# Fifteen positions of view are not needed
</br>

# Designing an antibody Fv against an ASCH domain-containing protein

The target, an ASCH domain-containing protein from candidate phyla bacteria: MDHVAILNKQWKIIPKLLNRQKTIESRWLKNRSAPWDRVRAGDVVYFKEAGEPVTLRAEVSGVEQYESLTSEKIKEIISLYGGEGKIFLNNPDNLDWFLPKRYCILIFIKNVSEIDPFHIDKLGYGTGAAWMCVGDINAVKKI

The starting heavy and light chains, each numbered sequentially: VH: QVQLQQPGAEVVKPGASVRLSCKASGYTSTNSAMNWVKQRPGQGLEWIGNIEFYDGFVNHNEKFKSKATLTADTSSSTAYMQLSSLTSDDSAVYYCARHYGFSDLILYWGQGTTLTVSS VL: DVQMTQSPASLSVSVGETVTITCRASENIGYYLAWYQQKQGKSPQLLVYAVDLLGAGVPSRFSGSGSGTQYSLKINSLQSEDFGSYYCQHINSALVTFGSGTKLEIK

All structures here are computed, and every effect on binding is judged from those models rather than measured.

## Round 1

Replacing S with R at heavy position 103 appears to impair binding severely in the prediction. In the starting design, this CDR-H3 serine rests against L80 and Y81 on a target helix. With arginine, the complex cannot be modelled confidently, so there are no new contacts to read. A long, charged side chain is probably too much for a spot that serine fills. The starting design remains the baseline.

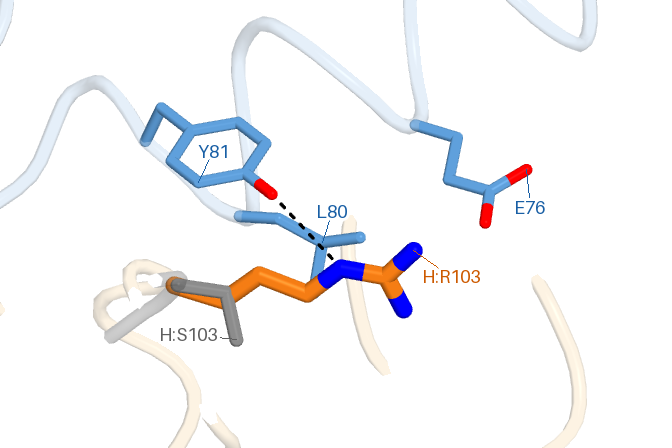
S to R at heavy 103 near target E76, L80 and Y81, with the old side chain gray, the new one orange and target residues blue. Throughout, dashed lines are the polar contacts of just the one model drawn; the text goes by what most predictions agree on, which may be fewer bonds.

## Round 2

With F to Y at heavy position 57 and Y to D at light position 49, the predicted interaction suffers badly. Heavy F57, in CDR-H2, lies against target R20. Light Y49 is a framework residue, yet it hydrogen-bonds to target E76 and packs against both E76 and L80. The variant has no reliable placement. Aspartate would remove the ring and bring negative charge toward a glutamate, a plausible cause, though the two replacements cannot be separated. Neither is kept.

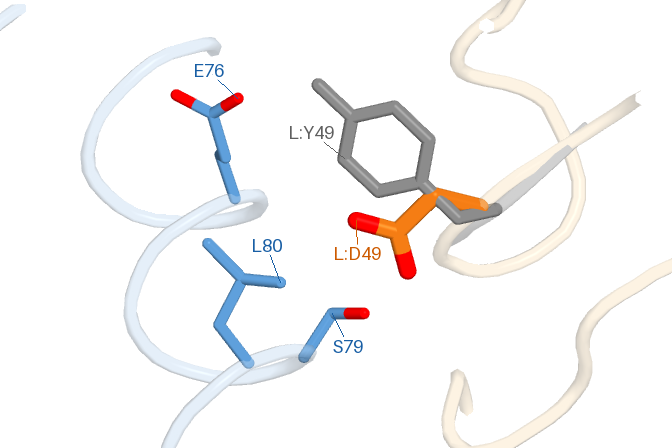
Y to D at light 49, overlaid on the earlier design's pose, with target E76, S79 and L80.

## Round 3

For predicted binding, S to Y at heavy position 103 is very harmful. Again the serine's fit against target L80 and Y81 gives way to an uncertain complex. Tyrosine is neutral and would ordinarily suit such neighbours, so its shared fate with arginine points to bulk as the likely problem. The baseline keeps its serine.

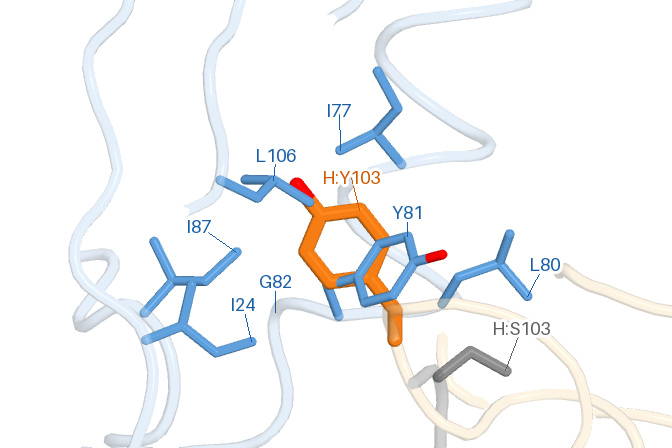
S to Y at heavy 103, overlaid on the earlier design's pose, among target I24, I77, L80, Y81, G82, I87 and L106.

## Round 4

The variant with F to R at heavy position 102 and S to T at heavy position 103 is predicted to bind far more avidly than the baseline. Heavy F102 packs against G62 and F108 in the target's strands. Arginine keeps the F108 contact and adds a hydrogen bond to the backbone of target S61, while heavy N31 loses its own bond to that serine.

Threonine still sits against target L80 and Y81, and its extra methyl group may fill the space more snugly. Either replacement could account for the gain, and both enter the new baseline.

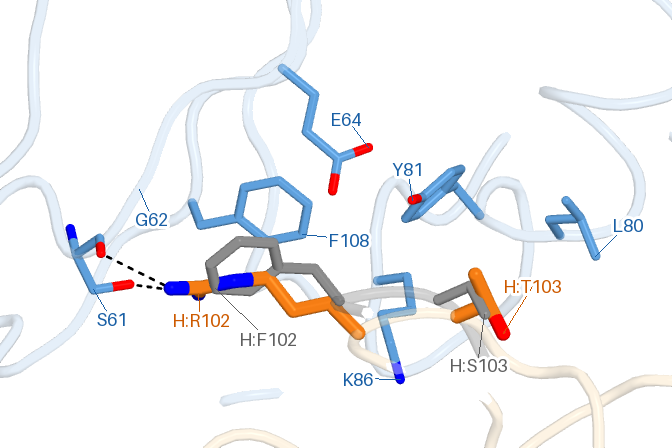
F to R at heavy 102 and S to T at heavy 103, with target S61, G62, E64, L80, Y81, K86 and F108.

## Round 5

Together, F to Y at heavy position 57 and L to K at light position 53 appear to weaken modelled binding greatly. Heavy Y57 stays against target R20 and adds a hydrogen bond to the backbone of N19. In CDR-L2, light L53 packs against target E72 and E76; lysine retains E76 and forms a salt bridge with E72.

These look like sensible contacts, and they do not explain the loss. Both replacements are dropped.

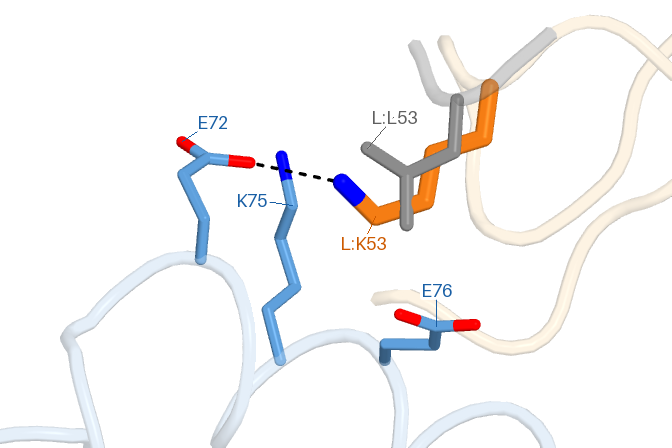
L to K at light 53 beside target E72, K75 and E76.

## Round 6

The predicted interaction suffers with Y to S at heavy position 54 and I to F at light position 91. Heavy Y54, in CDR-H2, leans on target K110, whereas serine makes no lasting contact. In CDR-L3, light 91 merely goes from grazing target S79 to grazing G83, and nearby light S93 loses a hydrogen bond to target K86. The pair seems to give up useful packing for little return, and the baseline stands.

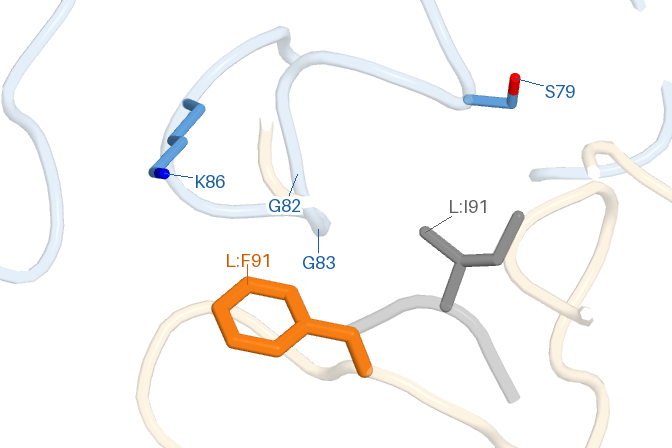
I to F at light 91 near target S79, G82, G83 and K86.

## Round 7

R to D at heavy position 102 is strongly detrimental to predicted binding. Aspartate still touches target F108, but it loses the bond to the S61 backbone and puts a negative charge close to target E64. The lost bond and the repulsion probably both matter, and a new contact between light Y32 and target L89 does not make up the difference. Arginine stays.

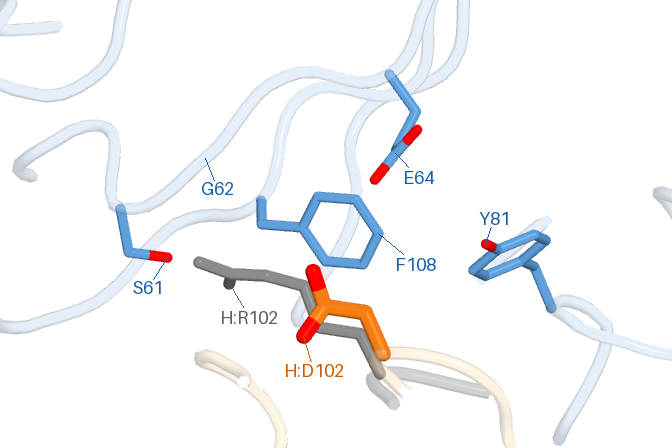
R to D at heavy 102, with target S61, G62, E64, Y81 and F108.

## Round 8

The variant with N to Y at light position 92 is expected to bind more avidly than the baseline. The CDR-L3 asparagine only brushes target E84. Tyrosine packs against target G83, F88 and P92 and hydrogen-bonds to the backbone of L89, while its own main chain bonds to that of E84.

This target loop seems well suited to a broad ring with a polar tip, enough to outweigh the loss of the bond from light S93 to target K86. As the only replacement, light Y92 earns the credit, and it joins the baseline.

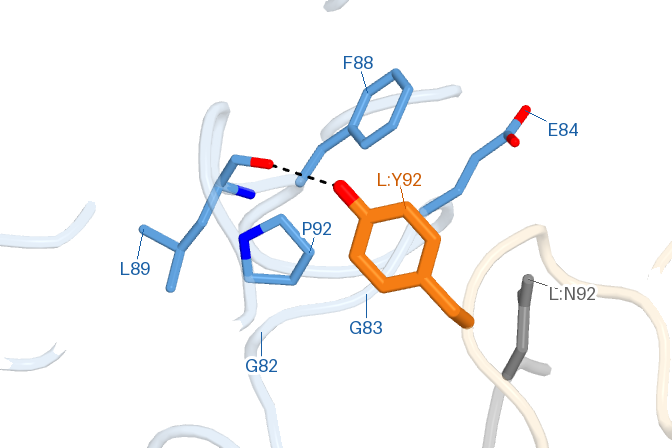
N to Y at light 92, with target G82, G83, E84, F88, L89 and P92.

## Round 9

Combining S to E at light position 93 with A to Y at light position 94 appears to damage predicted binding heavily. Both original CDR-L3 residues make only glancing contact with target E84. Light Y94 reaches further, hydrogen-bonding to target T23 and the R20 backbone and packing against K86. Light E93, however, sets its charge beside target E84, and light Y92 loses contact with target P92. Repulsion and a disturbed neighbour may outweigh the new bonds. The baseline is unchanged.

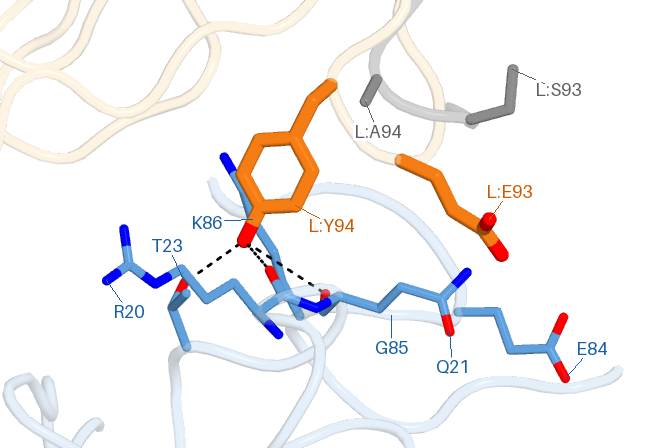
A to Y at light 94 and S to E at light 93, with target R20, Q21, T23, E84, G85 and K86.

## Round 10

With F to L at heavy position 57 and S to G at light position 93, the modelled interaction suffers greatly. Leucine lacks the flat aromatic face that can stack against arginine, and the contact with target R20 disappears. Glycine gives up the serine's faint touch on target E84 and may loosen CDR-L3.

Elsewhere, light Y92 gains packing on target E84 but loses P92, and heavy R102 loses a hydrogen bond to target S61. With changes so scattered, neither replacement can be singled out, and neither is retained.

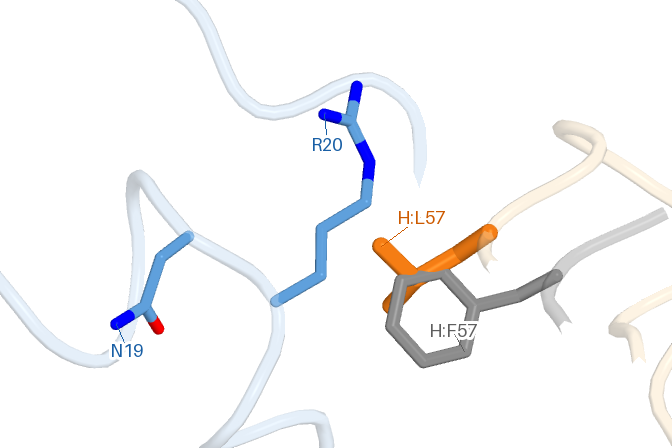
F to L at heavy 57 beside target N19 and R20.

## Round 11

For predicted binding, E to L at heavy position 52 with A to R at light position 94 is harmful. Heavy E52, in CDR-H2, forms a salt bridge with target R20 in the starting design but by now only skims R20 and K86. Leucine also skims R20, with no charge to offer.

Light R94 packs against target E84, forms a salt bridge with it and bonds to the R20 backbone, but also brings positive charge near R20. Meanwhile, light Y92 loses its hold on target P92 and the L89 backbone. Those costs may exceed the gains, and the baseline holds.

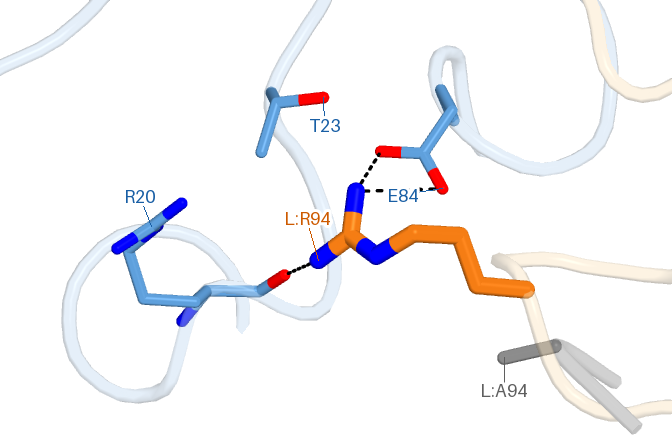
A to R at light 94, with target R20, T23 and E84.

## Round 12

The variant with R to K at heavy position 102 is predicted to bind much less avidly than the baseline. Lysine preserves the charge and the packing on target F108, but loses the hydrogen bonds to both the backbone and side chain of S61. Positive charge alone is thus insufficient; arginine's reach and guanidinium geometry probably matter.

The model also shifts further away. Light Y92 loses its contacts with target E84, F88 and L89, while heavy Y54, heavy D104 and light Y31 gain contacts with target R20, L80 and P92, respectively. The baseline retains arginine.

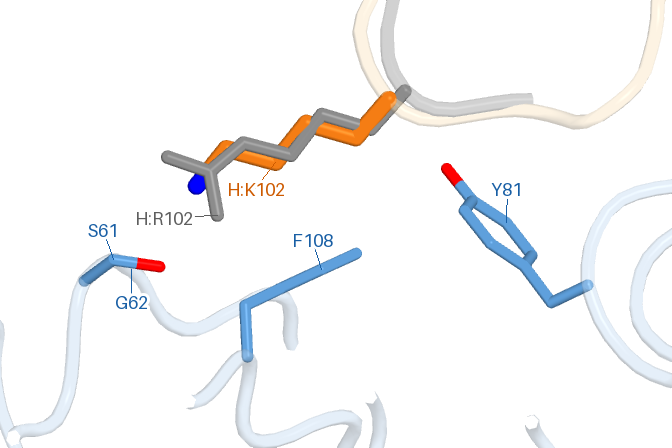
R to K at heavy 102, with target S61, G62, Y81 and F108.

## Round 13

F to Y at heavy position 57, paired with L to Q at heavy position 105, appears to impair predicted binding drastically. In the baseline, heavy F57 meets target R20, and heavy L105 in CDR-H3 meets target L80. The variant yields no trustworthy complex. Glutamine would make a leucine-to-leucine contact polar, which could be costly, but heavy Y57 is also suspect, having now accompanied several large losses. Both are discarded.

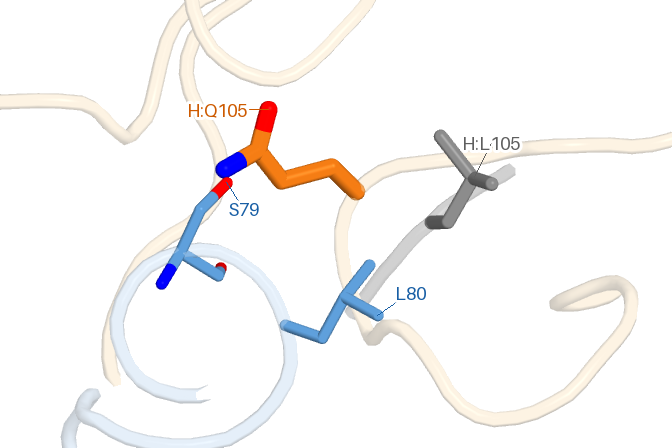
L to Q at heavy 105, overlaid on the earlier design's pose, near target S79 and L80.

## Round 14

The predicted interaction suffers severely with Y to S at light position 49 and Y to A at light position 92. The baseline uses light Y49 against target E76 and L80, and light Y92 against the target loop from G83 to P92. Without these rings, the binder cannot be positioned with confidence. Such small side chains presumably leave both surfaces uncovered, although their separate costs are unknown. Both tyrosines stay.

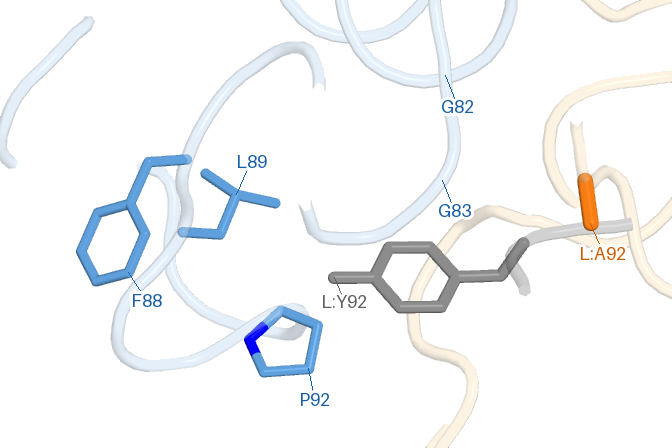
Y to A at light 92, with target G82, G83, F88, L89 and P92.

## Round 15

For predicted binding, E to D at heavy position 52 with L to I at light position 53 is beneficial. Where glutamate hardly engages target R20 and K86, aspartate forms a salt bridge with R20, perhaps because the shorter side chain positions its carboxylate better. Light I53 keeps the leucine's packing on target E76 but gives up E72. The salt bridge is the more obvious explanation, though neither replacement is tested alone. Both are carried forward.

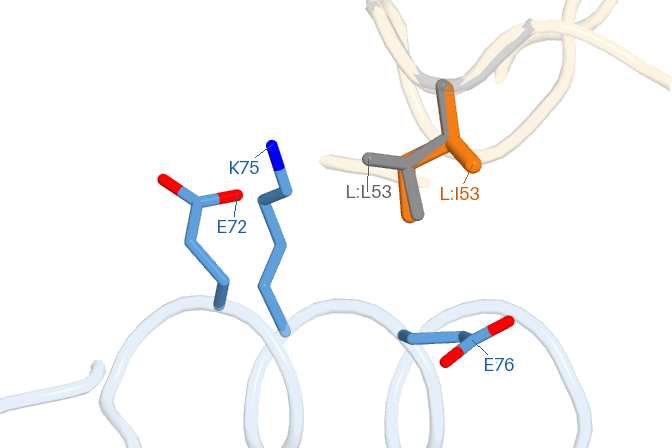
L to I at light 53 beside target E72, K75 and E76.

## The final design

The round 15 variant is the best overall, with a confidently modelled interface and far better predicted binding than the start. It differs by heavy D52, R102 and T103 and light I53 and Y92.

Its sequence: VH: QVQLQQPGAEVVKPGASVRLSCKASGYTSTNSAMNWVKQRPGQGLEWIGNIDFYDGFVNHNEKFKSKATLTADTSSSTAYMQLSSLTSDDSAVYYCARHYGRTDLILYWGQGTTLTVSS VL: DVQMTQSPASLSVSVGETVTITCRASENIGYYLAWYQQKQGKSPQLLVYAVDILGAGVPSRFSGSGSGTQYSLKINSLQSEDFGSYYCQHIYSALVTFGSGTKLEIK

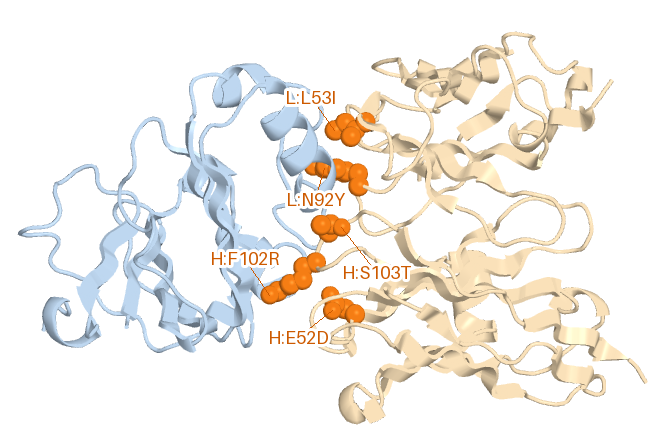
The whole final complex, with the target pale blue, the binder pale orange and side chains that differ from the start as orange spheres.

## What this target wants

Along the target helix, the predictions favor compact side chains and nonpolar packing: heavy T103 against L80 and Y81, heavy L105 against L80, and light Y49 and I53 against E76. Heavy D104 bonds to the target's L80 backbone and pairs with K86, while light D52 pairs with target K75 despite lying near E72.

On the adjoining loop, they favor tyrosine at light 92, with light Y31 and Y32 spanning helix and loop. On the strands, they favor arginine at heavy 102, reaching target S61 and F108, with heavy Y54 against target K110. Target R20 is best served in these models by acidic heavy D52 and D55 and aromatic heavy F57.

The predictions disfavor bulk at heavy 103 and either aspartate or lysine at heavy 102. On the weaker evidence of paired replacements, they also discourage changing heavy F57, shrinking the interface tyrosines, making heavy 105 polar, putting an acid beside target E76 or E84, and enlarging light 94, where new contacts come with a weaker modelled grip from light Y92.